A nanobody against a halobacterial output domain

The target is a halobacterial output domain-containing protein from Halogeometricum borinquense, and the sequence used may be just one domain of it. The site combines a strand with a neighbouring helix and the loops around them.

Target sequence: MTGTKASNGDAGSETTQGREEMALKIVSVIADAKGCKPLDLKPLYWVVDTEAIEQLVEQSSTVSFEISFDYEGGQVTVTSDGNITYEMADE

Starting nanobody sequence: EVQLQASGGGLVQAGGSLRLSCAASGSFSNVPSMAWYRQSPGKERELVAKSDYRGTEYADSVKGRFTISNDAAKNTVDLQMNSLKPEDTAVYYCNAWARLRSRGGPIYINVWGQGTQVTVSS

Predicted complex (target, then binder):
């Protein structure tokens, strides 16, 4: 998979539709937010069903959704437009 | 796979009634919180009625006229709308909020279905 984004620049982002890319994007966003490498994070699949998240994003043209879960000390939010945000708890 | 199907909209004369229905499908670890919202042109989407384990909540503008009910066995929520007024004209959206269990802890999902048009003519 190519197309690693250094920052979440949703302006001009093509809301990528690759199936595995969403999981990689989530990890990249959190790693950037924490100032570390993706390999320094717990594997995302330990926390959530990454295939289920990707299927929901793929279905975004038929439903509108927002998913949130705890990961690496903060809360991740994924929306149906493919936007990913991360917020450290109580910081 | 999560789906949220809303139905029952249409055209009705003022004073009339409509019943909206919304069915949620997919894996949920608990009975979801389900709600009806509506949006008129040029306005923000507003809560109409909400049902969860704590009970029900209604917008002031619909109290006494609308009744939300759910069937946890079917994962459906209905909105009975009586004494309809032209100001009730809007697109009505079904919304579900659920907490799911996953391998690493809870996941929260907030899902919106396609809207159904309700038009109340005077």
């Amino acid at each position: 998979m190519t197309g690693t984004k250094a920052s979440n620049g949703d302006a001009g982002s093509e809301t990528t539709q690759g199936r595995e890319e969403m999981a990689l994007k989530i990890v990249s966003v959190i790693a950037d937010a924490k100032g570390c490498k993706p390999l320094d994070l717990k594997p995302l699949y330990w926390v959530v069903d990454t295939e289920a998240i990707e299927q929901l994003v793929e279905q975004s043209s038929t439903v509108s959704f927002e998913i949130s879960f705890d990961y690496e000390g903060g809360q991740v939010t994924v929306t149906s437009d493919g936007n990913i945000t991360y917020e450290m708890a109580d910081e | 796979e999560v789906q949220l199907q809303a139905s029952g909209g249409g055209l009705v004369q003022a004073g009339g009634s409509l019943r909206l229905s919304c069915a949620a499908s997919g894996s949920f670890s608990n009975v979801p919180s389900m709600a009806w919202y509506r949006q008129s042109p040029g306005k923000e989407r507003e809560l109409v009625a909400k049902s969860d384990y704590r009970g029900t909540e209604y917008a002031d503008s619909v109290k006494g006229r609308f009744t939300i009910s759910n069937d946890a066995a079917k994962n459906t929520v209905d909105l009975q709308m009586n004494s309809l007024k032209p100001e009730d004209t809007a697109v009505y959206y079904c919304n579900a909020w659920a907490r799911l269990r996953s391998r690493g802890g809870p996941i929260y999902i907030n899902v919106w279905g396609q809207g159904t048009q309700v038009t109340v003519s005077s």

Numbering runs sequentially along each chain and follows no antibody scheme. All structures and outcomes here are computed, and none comes from experiment.

At the start, binder Y108, N110 and W112 pair backbone to backbone with target S68, E66 and S64, like an extra strand in a sheet. Earlier in CDR3, binder S102, R103 and G104 hydrogen bond to the backbone of the target's Y45 to V48 stretch, and binder I107 rests on target V48. Every swap below is in the binder, and the starting design is the first running best.

1. R103G, P106H and Y108F together are predicted to destabilize the complex. The CDR3 arginine had donated hydrogen bonds to the backbone of target Y45 and V48, which a glycine has no side chain to reach. The variant has no reliable pose, and the effect cannot be divided among the three swaps.

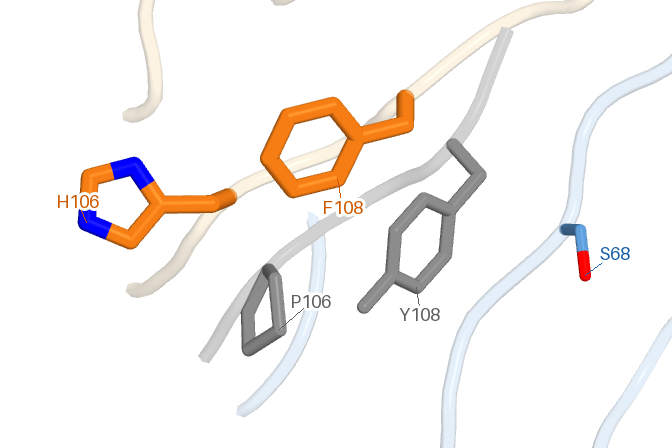
Y108F and P106H near target S68, with old side chains in gray, new ones in orange and target residues in blue. The close-ups each come from a single predicted structure, whose polar contacts are dashed; a bond that most other predictions lack is treated as absent in the text.

2. S102V alone is expected to give a weaker binder. The serine hydroxyl hydrogen bonds to the backbone of target V47, and valine has no polar group to take over. No dependable pose emerges, which suggests that the loop, as arranged in this design, relies on that bond.

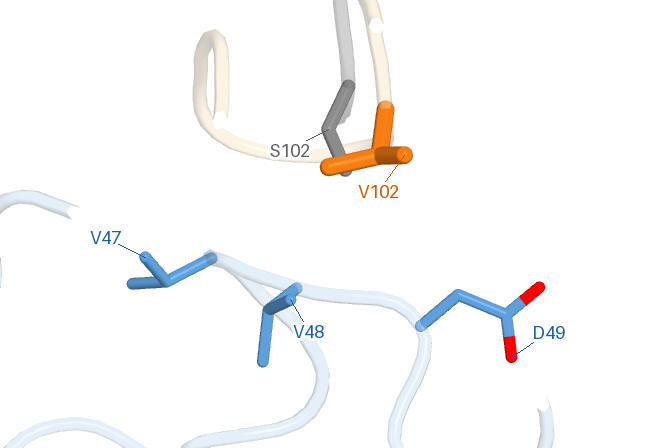
S102V beside target V47, V48 and D49.

3. With Y108R, predicted binding is about the same, and the swap is not kept. Arginine makes the same main-chain hydrogen bond with target S68 as tyrosine does. The contact needs no aromatic ring, which probably explains why so different a side chain is tolerated.

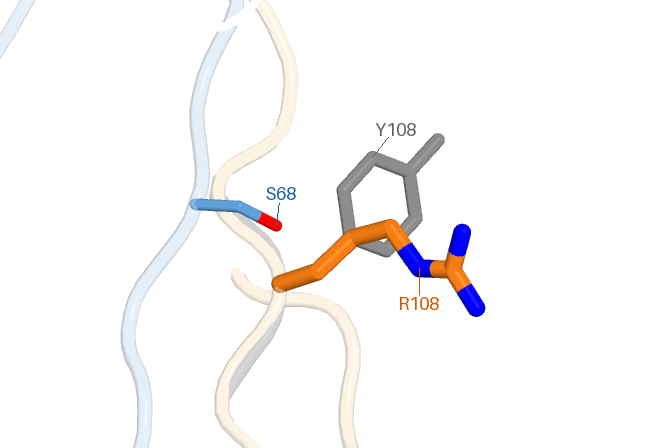
Y108R beside target S68.

4. The combination of S102T, P106N and N110D is predicted to bind worse. Its placement on the target is uncertain. Threonine keeps a hydroxyl at 102 but adds a branch, asparagine removes proline's restraint on the loop, and aspartate puts a negative charge opposite target E66. Repulsion there is plausible, though not isolated.

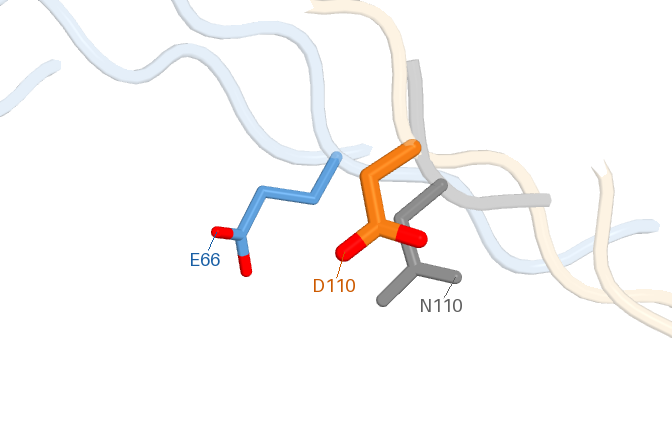
N110D beside target E66.

5. R103P, I107V and Y108F yield what is expected to be a weaker binder. Proline cannot reproduce the arginine's bonds to target Y45 and V48, and valine offers less surface than isoleucine to target V48. Either could matter, but there is no trustworthy pose to check them against.

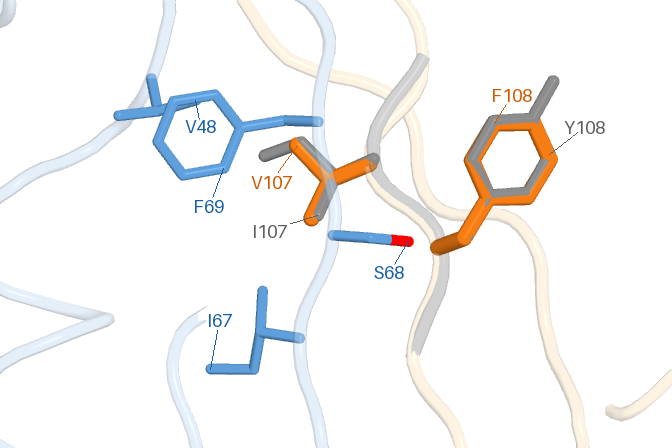
I107V and Y108F with target V48, I67, S68 and F69.

6. R103K leaves the predicted stability of the complex essentially unchanged and is set aside. The hydrogen bonds to the backbone of target Y45 and V48 give way to lysine lying against target W46. Those particular bonds thus look replaceable, at least when the side chain stays long and positively charged.

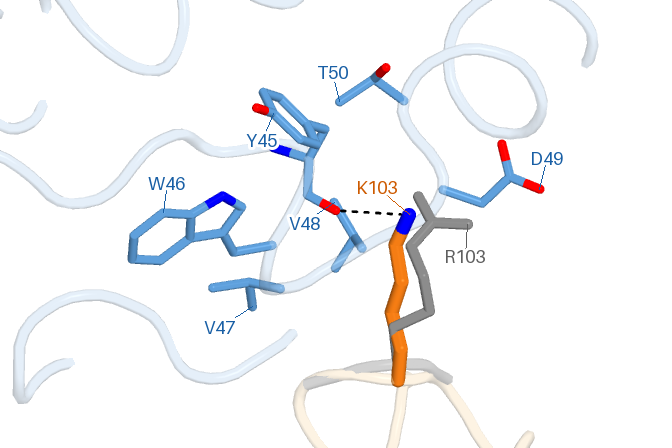
R103K with target residues Y45 through T50.

7. G55R, in CDR2, is predicted to bind neither better nor worse. Neither glycine nor arginine keeps a lasting contact with the target, so the added charge seems to find no partner. The running best stands.

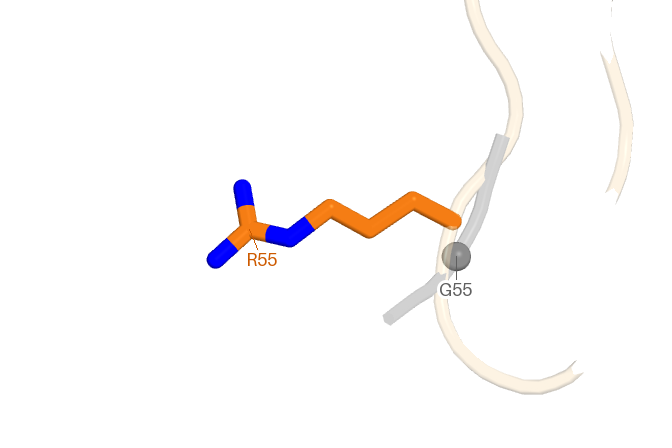
G55R, with no target residue close enough to be drawn.

8. Together, R103N, G104F and Y108I are predicted to destabilize the complex. Binder G104 had shared a main-chain hydrogen bond with target V47, and a bulky phenylalanine may not suit the backbone shape needed there. The shorter side chain at 103 is another suspect, and the lack of a credible pose leaves the matter open.

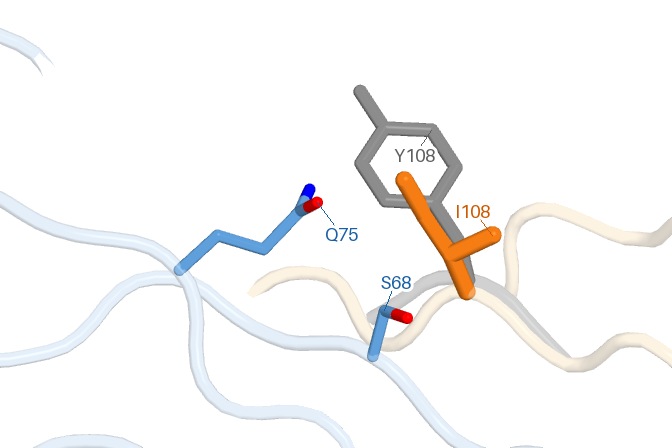
Y108I with target S68 and Q75.

9. P106F is expected to bind about as well as the running best and is not carried forward. Proline only grazes target F69, and phenylalanine does little more, brushing S68 and F69. Binder V111 picks up a contact with target V63, without evident benefit. The new ring apparently finds no pocket to fill.

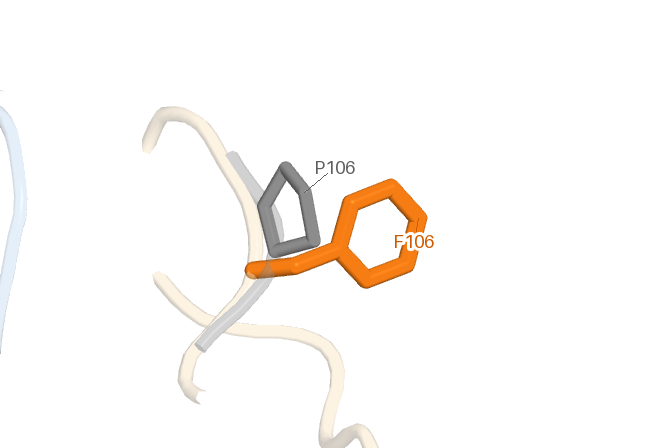
P106F, with no target residue near enough to be drawn.

10. A variant carrying R103W, Y108T and I109R is predicted to bind worse. It cannot be placed with confidence. Binder I109 had lightly touched target E66 and I67, and arginine would bring a charge near that nonpolar isoleucine. Tryptophan also replaces a flexible, charged side chain at 103 with a rigid ring, so the cause is unresolved.

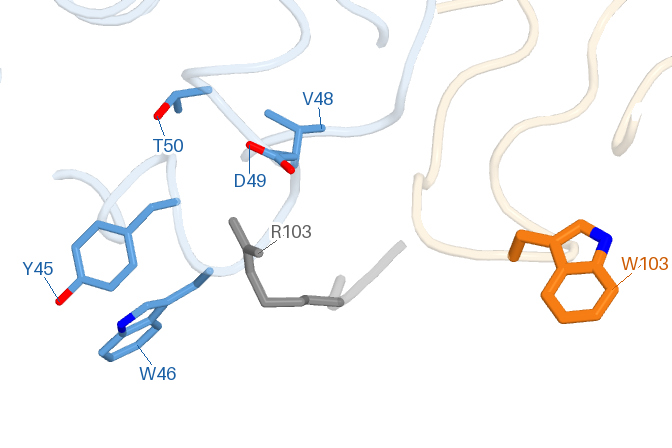
R103W laid onto the earlier design's pose, with target Y45, W46, V48, D49 and T50.

11. N110L on its own is predicted to destabilize the complex. The asparagine pairs with target E66 through its backbone, which leucine could in principle do too, yet the variant finds no secure pose. The contacts do not explain this, though a small, neutral, polar side chain may simply suit the spot opposite the glutamate.

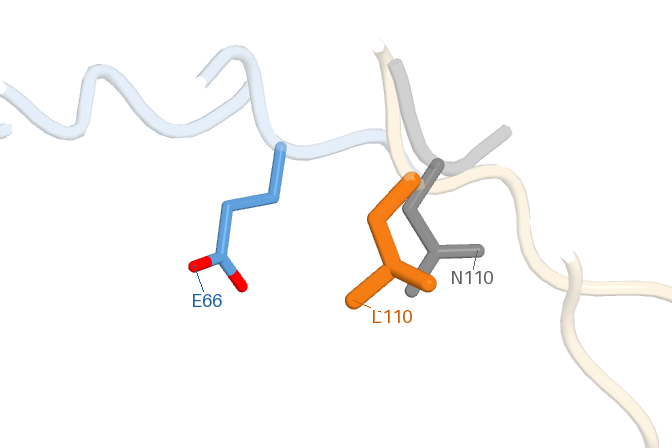
N110L beside target E66.

12. Combining I107T, Y108E and N110Y is expected to make a weaker binder. Threonine puts a hydroxyl where isoleucine had packed against target V48, while the other swaps alter residues paired with target S68 and E66. With no convincing pose, any of them could be responsible.

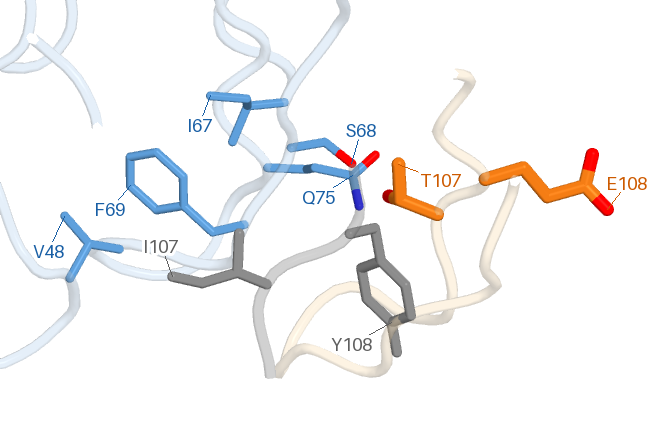
I107T and Y108E laid onto the earlier design's pose, with target V48, I67, S68, F69 and Q75.

13. R103N, I109R and N110Q are predicted, as a set, to bind worse. Again the pose is unreliable. Glutamine keeps the amide opposite target E66 but lengthens it, asparagine shortens the reach toward target Y45 and V48, and arginine adds charge near target I67. The individual effects remain unknown.

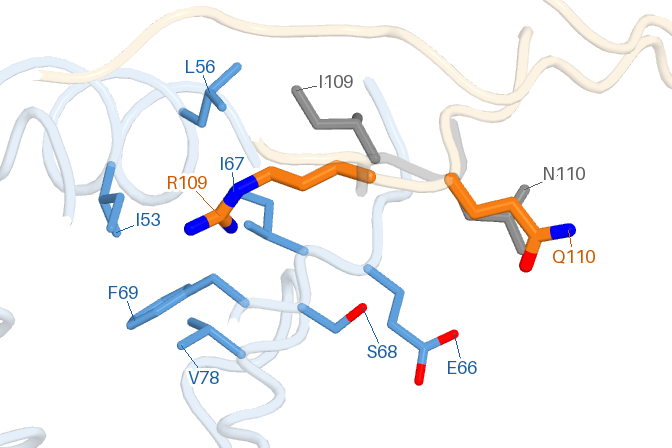
N110Q and I109R laid onto the earlier design's pose, with target I53, L56, E66, I67, S68 and F69.

14. W97N is predicted to stabilize the complex greatly, and it becomes the running best. Position 97, at the base of CDR3, has no steady target contact as either residue. The gains appear elsewhere: binder G105 forms a main-chain hydrogen bond with target V47, and binder V111 packs against target V63. Removing the bulky ring probably lets the loop settle differently. In this design, binder S102 only skims target D49, and binder I109 sits against the target's hydrophobic side chains.

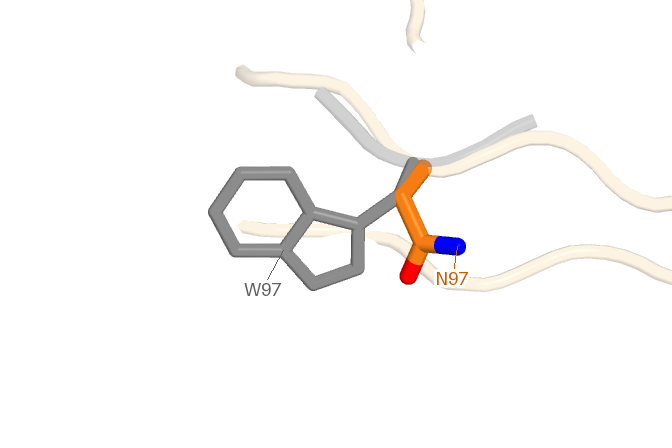
W97N, with no target residue close enough to be drawn.

15. Added to the new running best, D52S, Y53P and S102V are expected to give a far weaker binder. The two CDR2 positions have no persistent target contact before or after, and V102 brushes target V47 where serine had brushed D49. Binder G105 loses its bond to target V47, and binder I109 loses its packing on target F65 and I67. The CDR2 swaps may disturb CDR3 indirectly, but this trial cannot separate them from the valine.

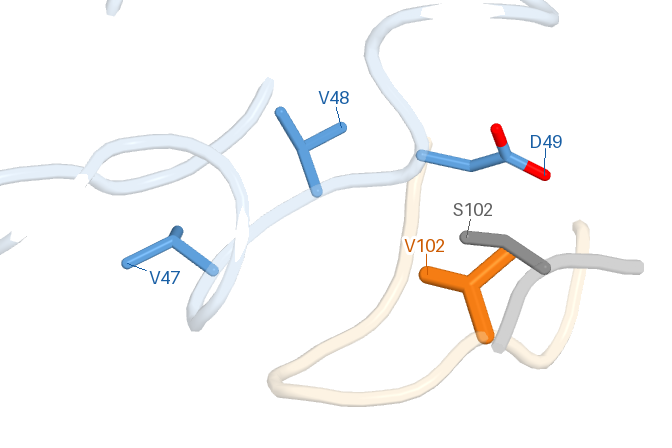
S102V with target V47, V48 and D49.

16. With N30Y, R101K and S102V, the design is predicted to bind far better and takes over as the running best. Position 30 in CDR1 and position 101 in CDR3 stay out of steady contact. V102 now packs against target D49, and the backbone of binder R103 hydrogen bonds to both the main chain and the side chain of that aspartate. Binder E1 gains a contact with target Q59, while binder V111 leaves target V63. No single swap can take the credit. Set against trials 2 and 15, the result suggests that the value of valine at 102 depends on the rest of the nanobody, perhaps on whether the loop presents it to D49.

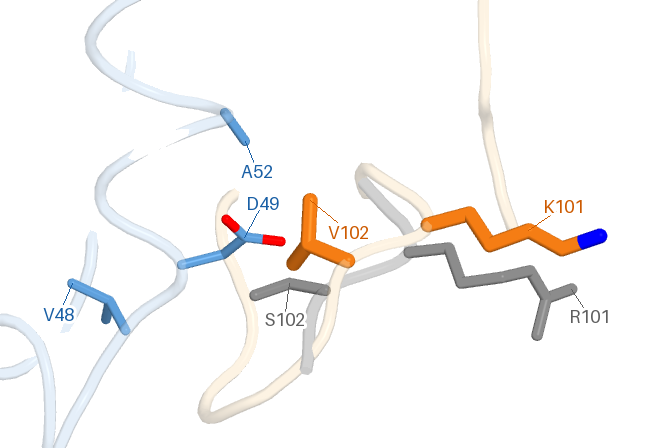
S102V and R101K with target V48, D49 and A52.

17. R103L, I109T and N110L are predicted to destabilize the complex severely and are not kept. No reliable pose remains. In the running best, binder R103 lies against target D49, and leucine would remove a positive charge beside that acid. Binder I109 packs on target L56, F65 and I67, a hydrophobic patch that smaller, polar threonine should fit poorly. N110L was already unfavourable alone in the starting design, so all three may contribute.

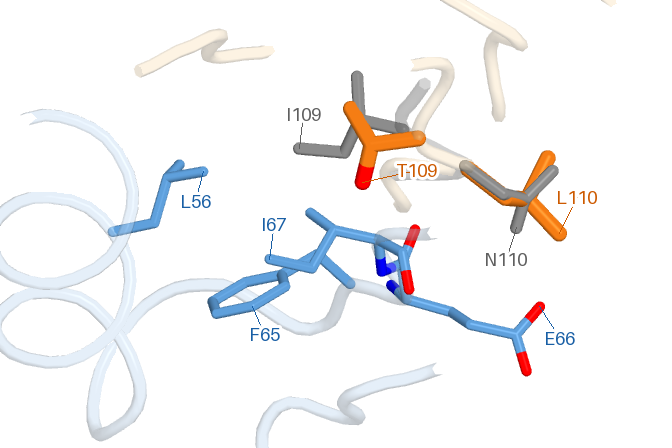
I109T and N110L laid onto the earlier design's pose, with target L56, F65, E66 and I67.

The best design overall comes from trial 16 and carries N30Y, W97N, R101K and S102V. It is predicted to bind far better than the start, and its modelled interface is confident.

Final nanobody sequence: EVQLQASGGGLVQAGGSLRLSCAASGSFSYVPSMAWYRQSPGKERELVAKSDYRGTEYADSVKGRFTISNDAAKNTVDLQMNSLKPEDTAVYYCNANARLKVRGGPIYINVWGQGTQVTVSS

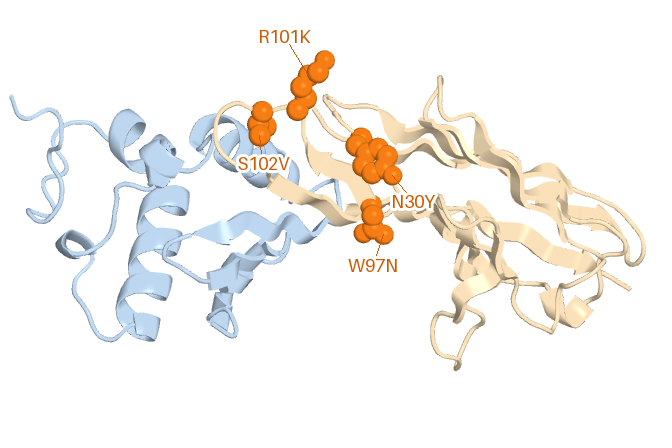
The whole final complex, with the target in pale blue, the binder in pale orange and the side chains that differ from the start as orange spheres.

For this target, the predictions favor a binder that extends the sheet, with positions 108, 110 and 112 pairing through their backbones with target S68, E66 and S64. Position 108 accepts tyrosine or arginine, whereas 110 is best left as asparagine. The residues between them supply hydrophobic packing: binder I107 on target V48, I53 and I67, binder I109 on target L56, F65 and I67, and binder V111 on target F65.

At the tip of CDR3, the favored arrangement has binder G105 bonded to target V47, with V102 and R103 against target D49. A long, positive side chain is the safest choice at 103, and valine at 102 is supported only alongside the other final swaps. The framework completes the interface, with binder E1 and V2 at target Q59, V2 also on target L56, and binder Q114 bonded to the backbone of target T62.

The predictions argue against tryptophan at 97, where the smaller asparagine does much better despite having no steady target contact, and against leucine at 110. Smaller or polar residues at 107 and 109, bulk at 104 and the paired CDR2 swaps at 52 and 53 also look worth avoiding, though these were tried only in combination with other changes.